Minibinder design against a DUF6036 domain-containing protein from Mycobacteriales

Target sequence: MRRDQLEHAIRAACQIAGLTEVIIVGSQAILGTYTEDELPFYATRSAEVDVLPIADGSDEIARLADEIEGVAGEFSPFAELHGFNIDGVDLQTSALPEGWRGRLVKVQNPNTAAPSGEPQFIGWCLDKEDLCVAKLCALREKDQNFVDALITANLVDPRVITTRLTTVPEAHRPAAERAAHWLAHRTSSAGGG

Starting binder: MSRKRARKLARLVASLIRSGKISEEALKKFSEDEFVYVIYEASKEHGPFTPEEIRELYRLLKA

The predicted pose of the binder on its target:
């Protein structure tokens, strides 16, 4: 996806949900830090923006996520019109490192605004290494390719990722241990990167 | 418009595109008034949806 599509997703999700700000998770949160011209191929393949509504309580978050998916989700007229979709999510199953909320990357500009030009909605994108932690805890082949491409391009620091893997919630510790093993083996076989 | 109705209307529009009753090219070219007219006429048996509800969906799609 492109950075302008992320900015579009922010304004659309906020308008659908009646919010002024949202959190961006999933692979396309990387567009908060880097533009598509800076990213390797495997970091730009998704056509989905994952949006976590900012709201009080899991029931309200789930309701707002469903509203976003209903208008702009996969197979929606929004997706047909724009060539990307917006998925509403929650974090009950997410493997995010301690302190991740304090590392969010702010995206706010005239392209994230309501049609009138105001307000400029805010997308809070996951930090690039926190995103990699979440991907490696899922450890699907596409997640490995995503993280490997970013490390190979020198866009993320594998030492920061390794440290943050130790801070995921206890429920995700087995996944984080497998992720740390994968990351250490990759570094060793790459011959010192 | 309630979220339940917005979801139902969005799915109706998606089905019209999938069935070929509205082309993707036409969807991209519709003005707000053209969209409202076409969807209002196509949705009479499925809803009905008011012109105001359809206009609200258009604005969300074009946000």
């Amino acid at each position: 996806m492109r950075r302008d599509q992320l900015e579009h997703a922010i304004r659309a999700a906020c308008q659908i949900a009646g919010l002024t700000e949202v959190i961006i998770v999933g692979s396309q949160a990387i567009l908060g830090t880097y533009t598509e011209d800076e990213l390797p191929f495997y970091a730009t393949r998704s056509a989905e923006v994952d949006v976590l509504p900012i709201a009080d309580g899991s029931d309200e978050i789930a309701r707002l996520a469903d509203e976003i998916e209903g208008v702009a989700g996969e197979f929606s007229p929004f997706a047909e019109l724009h060539g990307f979709n917006i998925d509403g999510v929650d974090l009950q199953t997410s493997a995010l490192p301690e302190g991740w909320r304090g590392r969010l990357v702010k995206v706010q500009n005239p392209n994230t605004a309501a049609p009138s030009g105001e307000p400029q909605f805010i997308g809070w994108c996951l930090d690039k290494e926190d995103l990699c932690v979440a991907k490696l805890c899922a450890l699907r082949e596409k997640d490995q390719n995503f993280v490997d491409a970013l490390i190979t391009a020198n866009l993320v620091d594998p030492r920061v990722i390794t440290t943050r893997l130790t801070t995921v919630p206890e429920a995700h510790r087995p996944a984080a241990e497998r992720a740390a093993h994968w990351l250490a083996h990759r570094t060793s076989s790459a011959g010192g990167g | 418009m309630s979220r339940k109705r917005a979801r139902k209307l969005a799915r109706l529009v998606a089905s019209l595109i999938r069935s070929g009753k509205i082309s993707e090219e036409a969807l991209k070219k519709f003005s707000e008034d053209e969209f409202v007219y076409v969807i209002y006429e196509a949705s009479k048996e499925h809803g009905p949806f008011t012109p105001e509800e359809i206009r609200e969906l258009y604005r969300l799609l074009k946000a």

All structures and effects on binding described here are predictions, not measurements.

Trial 1. R3K with R7D is predicted to be harmful. In the starting binder's first helix, Arg3 rests against the target's Glu67, while Arg7 packs on Gly70, forms a salt bridge with Asp66 and hydrogen-bonds to its backbone. The variant has no reliable pose, but aspartate beside these acidic residues is a plausible source of repulsion.

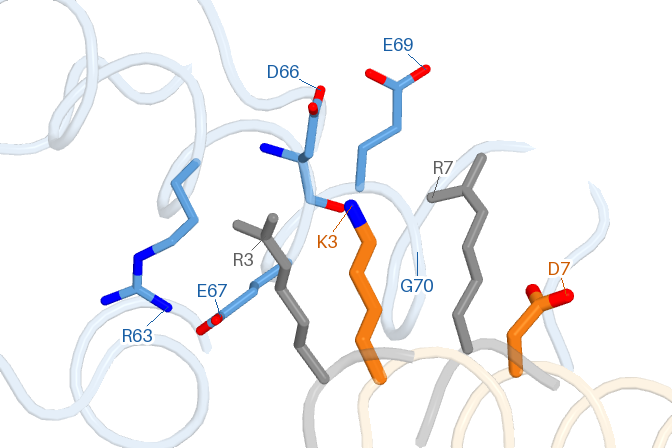
R3K and R7D near target Asp66, Glu67 and Gly70, with old side chains gray, new ones orange and target residues blue. In every panel, a dashed line is a polar contact in that particular model; the text follows the consensus of the predictions, so the two can differ.

Trial 2. For A6F with I17Y, the predicted effect is strongly negative. Binder Ala6 only grazes the target's Val71, and Ile17, on the same helix, lies against Pro77. Either aromatic ring may be too bulky, though the model cannot place the variant with confidence.

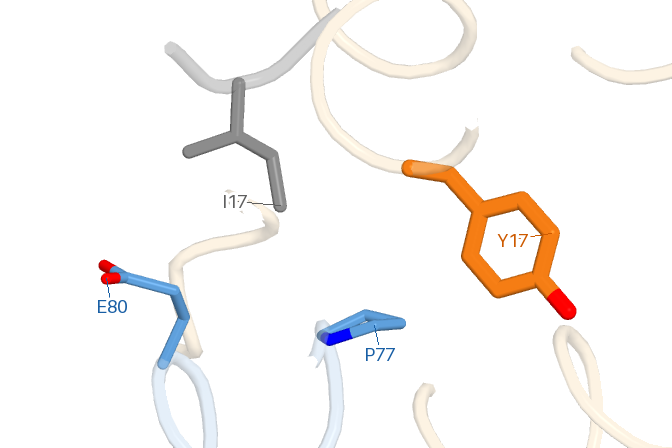
I17Y, overlaid on the earlier pose, beside target Pro77 and Glu80.

Trial 3. R3K with L27A is predicted to be very harmful. Leu27, in the binder's second helix, packs against the target's Leu81, a hydrophobic contact that alanine is probably too short to keep. No dependable pose emerges, and lysine's share of the loss is unknown.

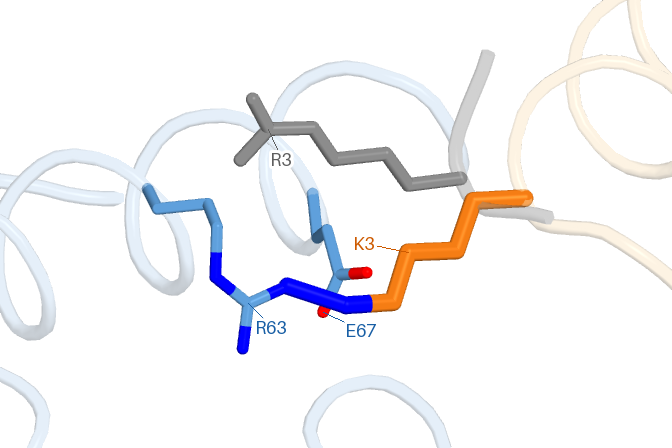
R3K beside target Arg63 and Glu67.

Trial 4. Combining R7D and L27E has a large negative predicted effect. The binder gains one carboxylate where it paired with the target's Asp66 and another where it touched the nonpolar Leu81. Both look like chemical mismatches, although the variant's placement is uncertain.

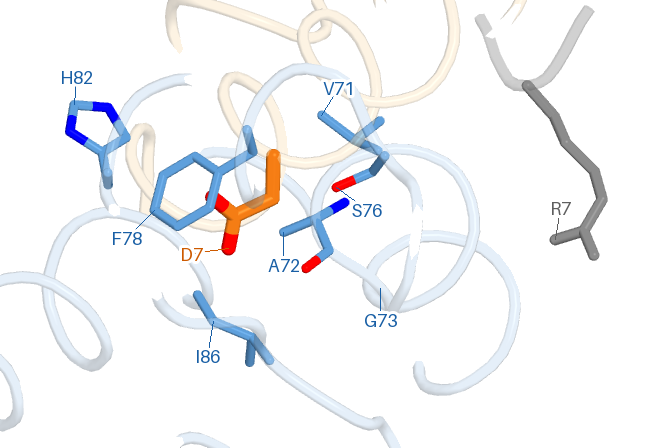
R7D, overlaid on the earlier pose, with target residues including Val71, Ser76, Phe78 and His82.

Trial 5. R3W with I17Y is predicted to do substantial harm. Large rings replace the binder side chains facing the target's Glu67 and Pro77, and no convincing complex results. Tyr17 has now appeared in two large losses, which suggests crowding without isolating it.

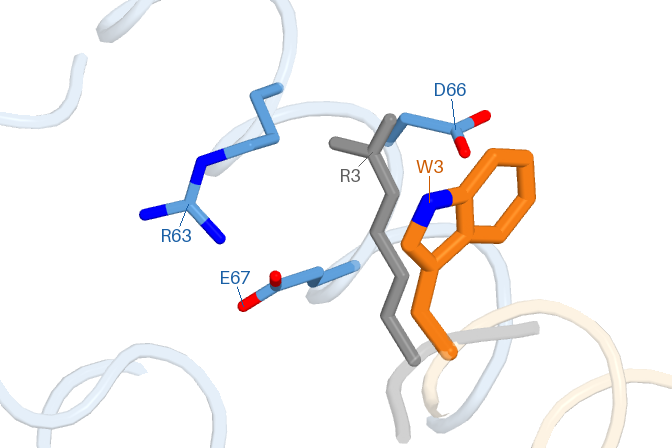
R3W, overlaid on the earlier pose, near target Arg63, Asp66 and Glu67.

Trial 6. The predicted effect of A10G with A14Q is negative. In the binder's first helix, Ala10 packs on the target's Pro77, and Ala14 brushes Phe75 and Pro77. Glycine may loosen the helix and glutamine may lack room, but there is no trustworthy pose to show either.

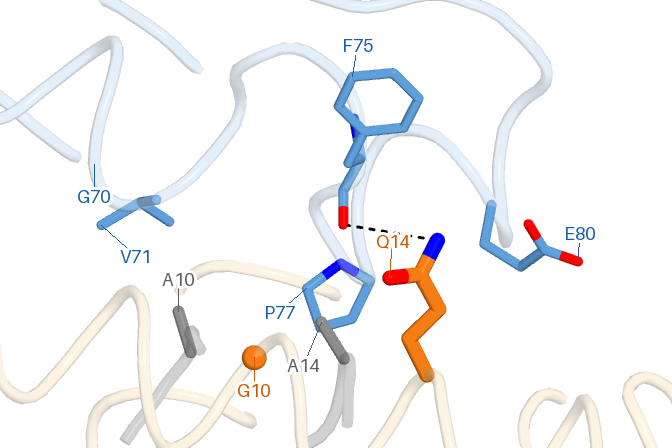
A10G and A14Q near target Gly70, Val71, Phe75 and Pro77.

Trial 7. A14R alone is predicted to be harmful, and the binder's position again becomes uncertain. Alanine's light contact with the target's Phe75 and Pro77 might suggest room to grow, but a long, charged side chain appears to suit this nonpolar spot poorly.

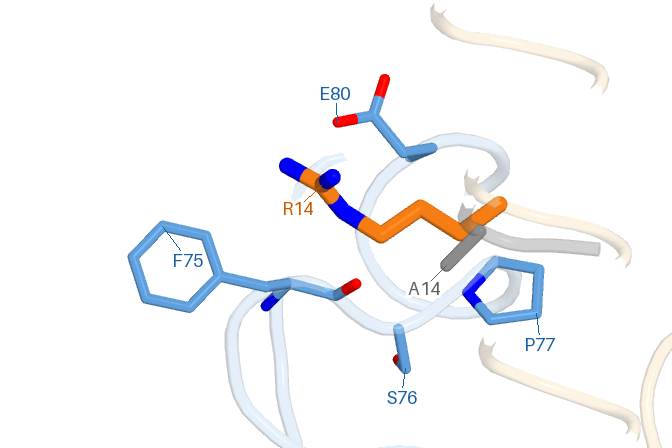
A14R beside target Phe75, Ser76, Pro77 and Glu80.

Trial 8. A10V with L60I has a negative predicted effect. Binder Ala10 faces the target's Pro77, while Leu60, in the fourth helix, packs on Gln15 and Ile16. Both replacements branch close to the backbone, which can be awkward in a helix, though the pose is too doubtful to show a cause.

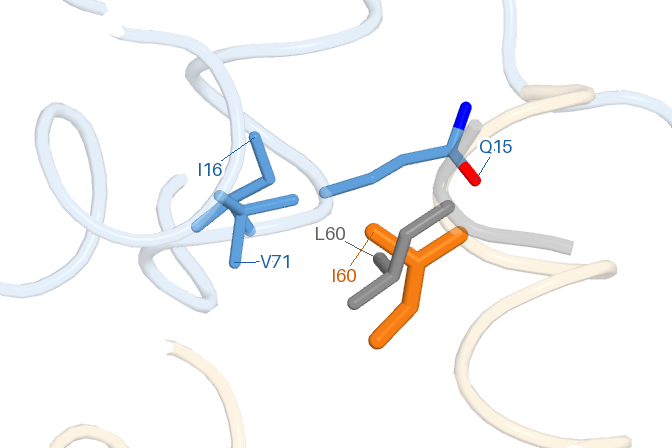
L60I, overlaid on the earlier pose, near target Gln15, Ile16 and Val71.

Trial 9. I17V with K28D is predicted to be highly harmful. Valine shortens the binder's reach toward the target's Pro77. Aspartate replaces a second-helix lysine that lay against Leu81, and may be repelled by the neighboring Glu80. No reliable complex is obtained, so the starting design remains the running best.

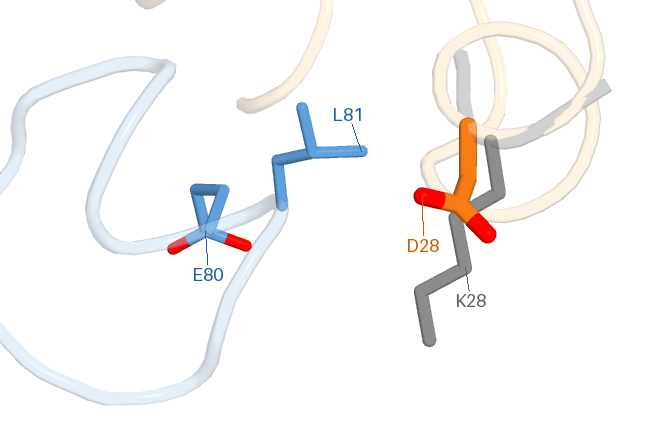
K28D, overlaid on the earlier pose, beside target Glu80 and Leu81.

Trial 10. E24I with A63G is predicted to be harmless but no real help, and neither is kept. In the binder's second helix, Ile24 packs on the target's Glu80, removing a close pairing of negative charges. At the binder's tail, Gly63 keeps a backbone hydrogen bond to the target's Arg11 but loses the one to His8 and the packing on Ala12. Binder Lys28 also leaves Leu81. Gains and losses may cancel.

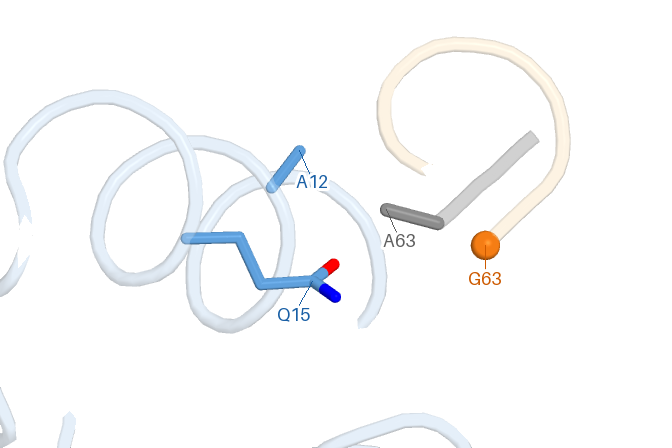
A63G beside target Ala12 and Gln15.

Trial 11. K62T is predicted to be helpful and gives a new running best. Lys62, in the binder's fourth helix, lay against the target's Leu81, whereas threonine only skims His82. Elsewhere, binder Arg3 gains contact with the target's Ala17, Leu27 reaches Glu80, and Ala10 moves from Pro77 to Val71. Binder Ile17 and Lys28 lose their packing on Pro77 and Leu81. The local contacts do not explain the gain; the shorter side chain may let the binder settle differently.

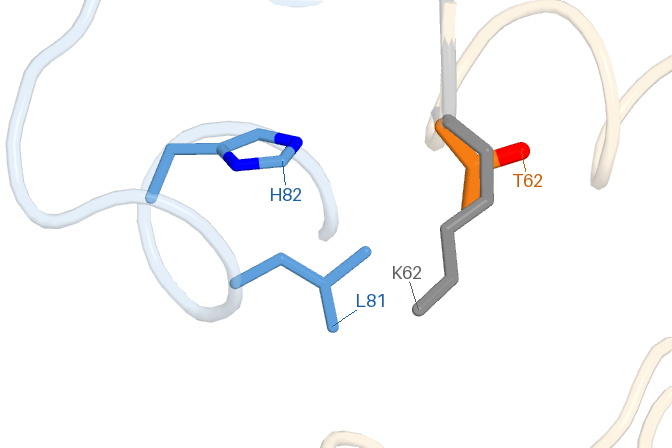
K62T beside target Leu81 and His82.

Trial 12. The predicted effect of L60I, made on the K62T design, is negative. Binder Leu60 touches both Gln15 and Ile16 of the target, but isoleucine keeps only Ile16, and renewed packing of binder Ile17 on Pro77 does not compensate. Leucine's shape seems to matter, which is consistent with trial 8.

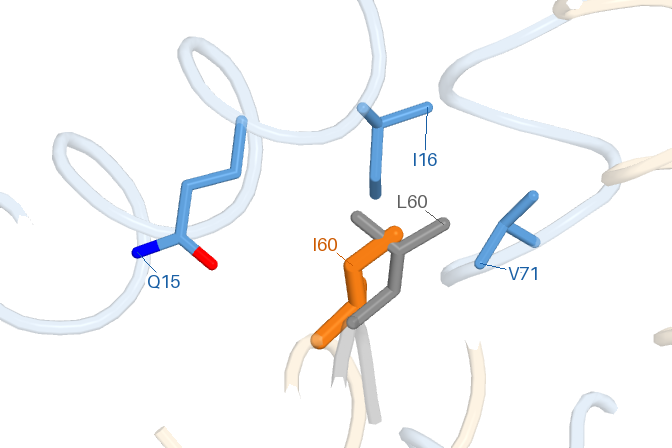
L60I near target Gln15, Ile16 and Val71.

Trial 13. R7M with A63I has a strongly positive predicted effect, and both join the running best. Binder Met7 gives up arginine's salt bridge but lies along the target's Asp66, Glu67 and Gly70, while the binder's Arg11 takes over the pairing with Asp66. Binder Ile63 packs on the target's Ala12 and Gln15, and its backbone hydrogen bond goes to His8 instead of the target's Arg11. Binder Leu27 also reaches Pro77. Broader packing probably helps, but the credit cannot be divided between the changes.

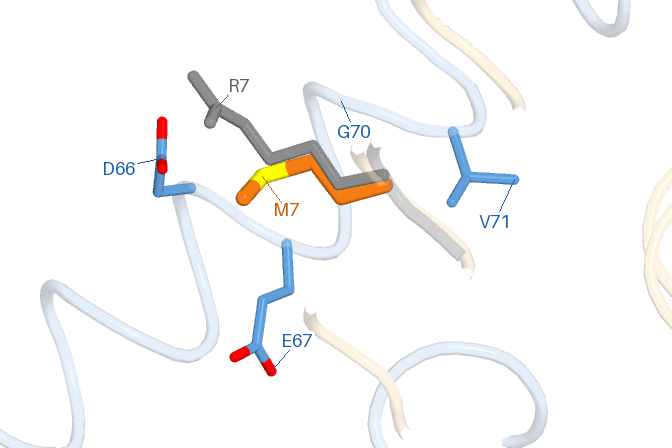
R7M beside target Asp66, Glu67, Gly70 and Val71.

Trial 14. I17L with E24V is predicted to be helpful, and both are carried forward. Binder Leu17 packs on the target's Pro77, which isoleucine was only brushing. Val24 keeps contact with Glu80 without glutamate's repulsion. Either could account for the gain, which comes even though binder Met7 and Arg11 both lose contact with Asp66.

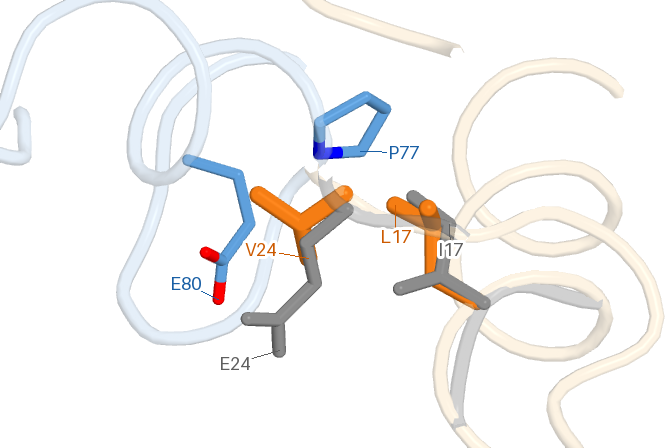
I17L and E24V beside target Pro77 and Glu80.

Trial 15. L27I is predicted to be severely harmful. Binder Leu27 spans the target's Pro77 and Leu81, while isoleucine retains only Leu81. Binder Arg3 and Ala10 also lose Leu64 and Val71, and new contacts from Ala14 to Pro77, Leu17 to Glu80 and Val24 to Leu81 do not make up the difference. As with the alanine and glutamate variants, the likely lesson is that this site needs leucine's shape and reach.

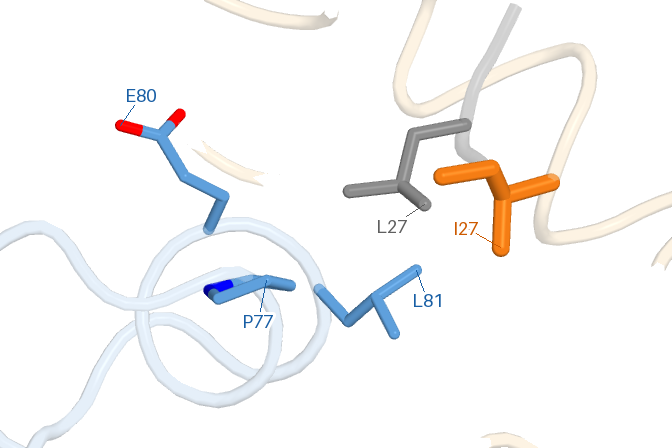
L27I beside target Pro77, Glu80 and Leu81.

The overall best is the design from trial 14, carrying R7M, I17L, E24V, K62T and A63I. It has a confidently modelled interface and is predicted to bind far better than the start.

Final binder: MSRKRAMKLARLVASLLRSGKISVEALKKFSEDEFVYVIYEASKEHGPFTPEEIRELYRLLTI

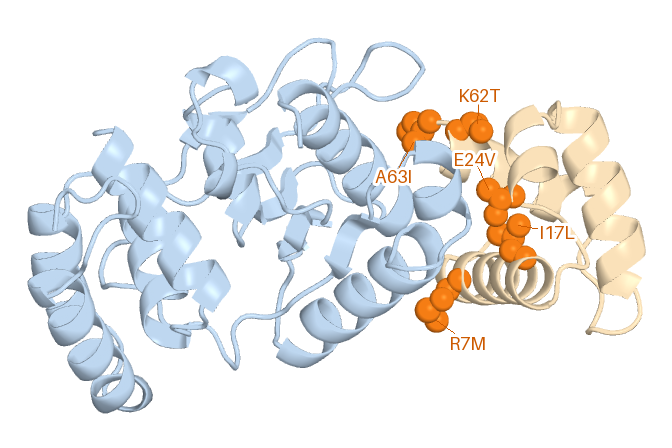
The final complex, with the target pale blue, the binder pale orange and side chains that differ from the start as orange spheres.

The predictions favor a largely nonpolar binder face around the target's Pro77, Phe78 and Leu81. Binder Val13, Leu17, Leu27 and Leu61 all converge on Pro77, and Leu61 adds a backbone hydrogen bond to His82. Binder Leu60 and Ile63 cover the target helix bearing Ala12, Gln15 and Ile16. Along the target's Glu67, Gly70 and Val71, the best design uses arginine at 3 for a salt bridge, methionine at 7 for packing and a small alanine at 10. It also has an uncharged valine at 24, facing Glu80, and threonine rather than lysine at 62.

The clearest things to avoid, each predicted to be harmful on its own, are isoleucine at binder positions 27 and 60 and arginine at 14. Evidence from paired changes also argues, less firmly, against acidic side chains at 7, 27 and 28, aromatic rings at 3, 6 and 17, and replacing Ala10.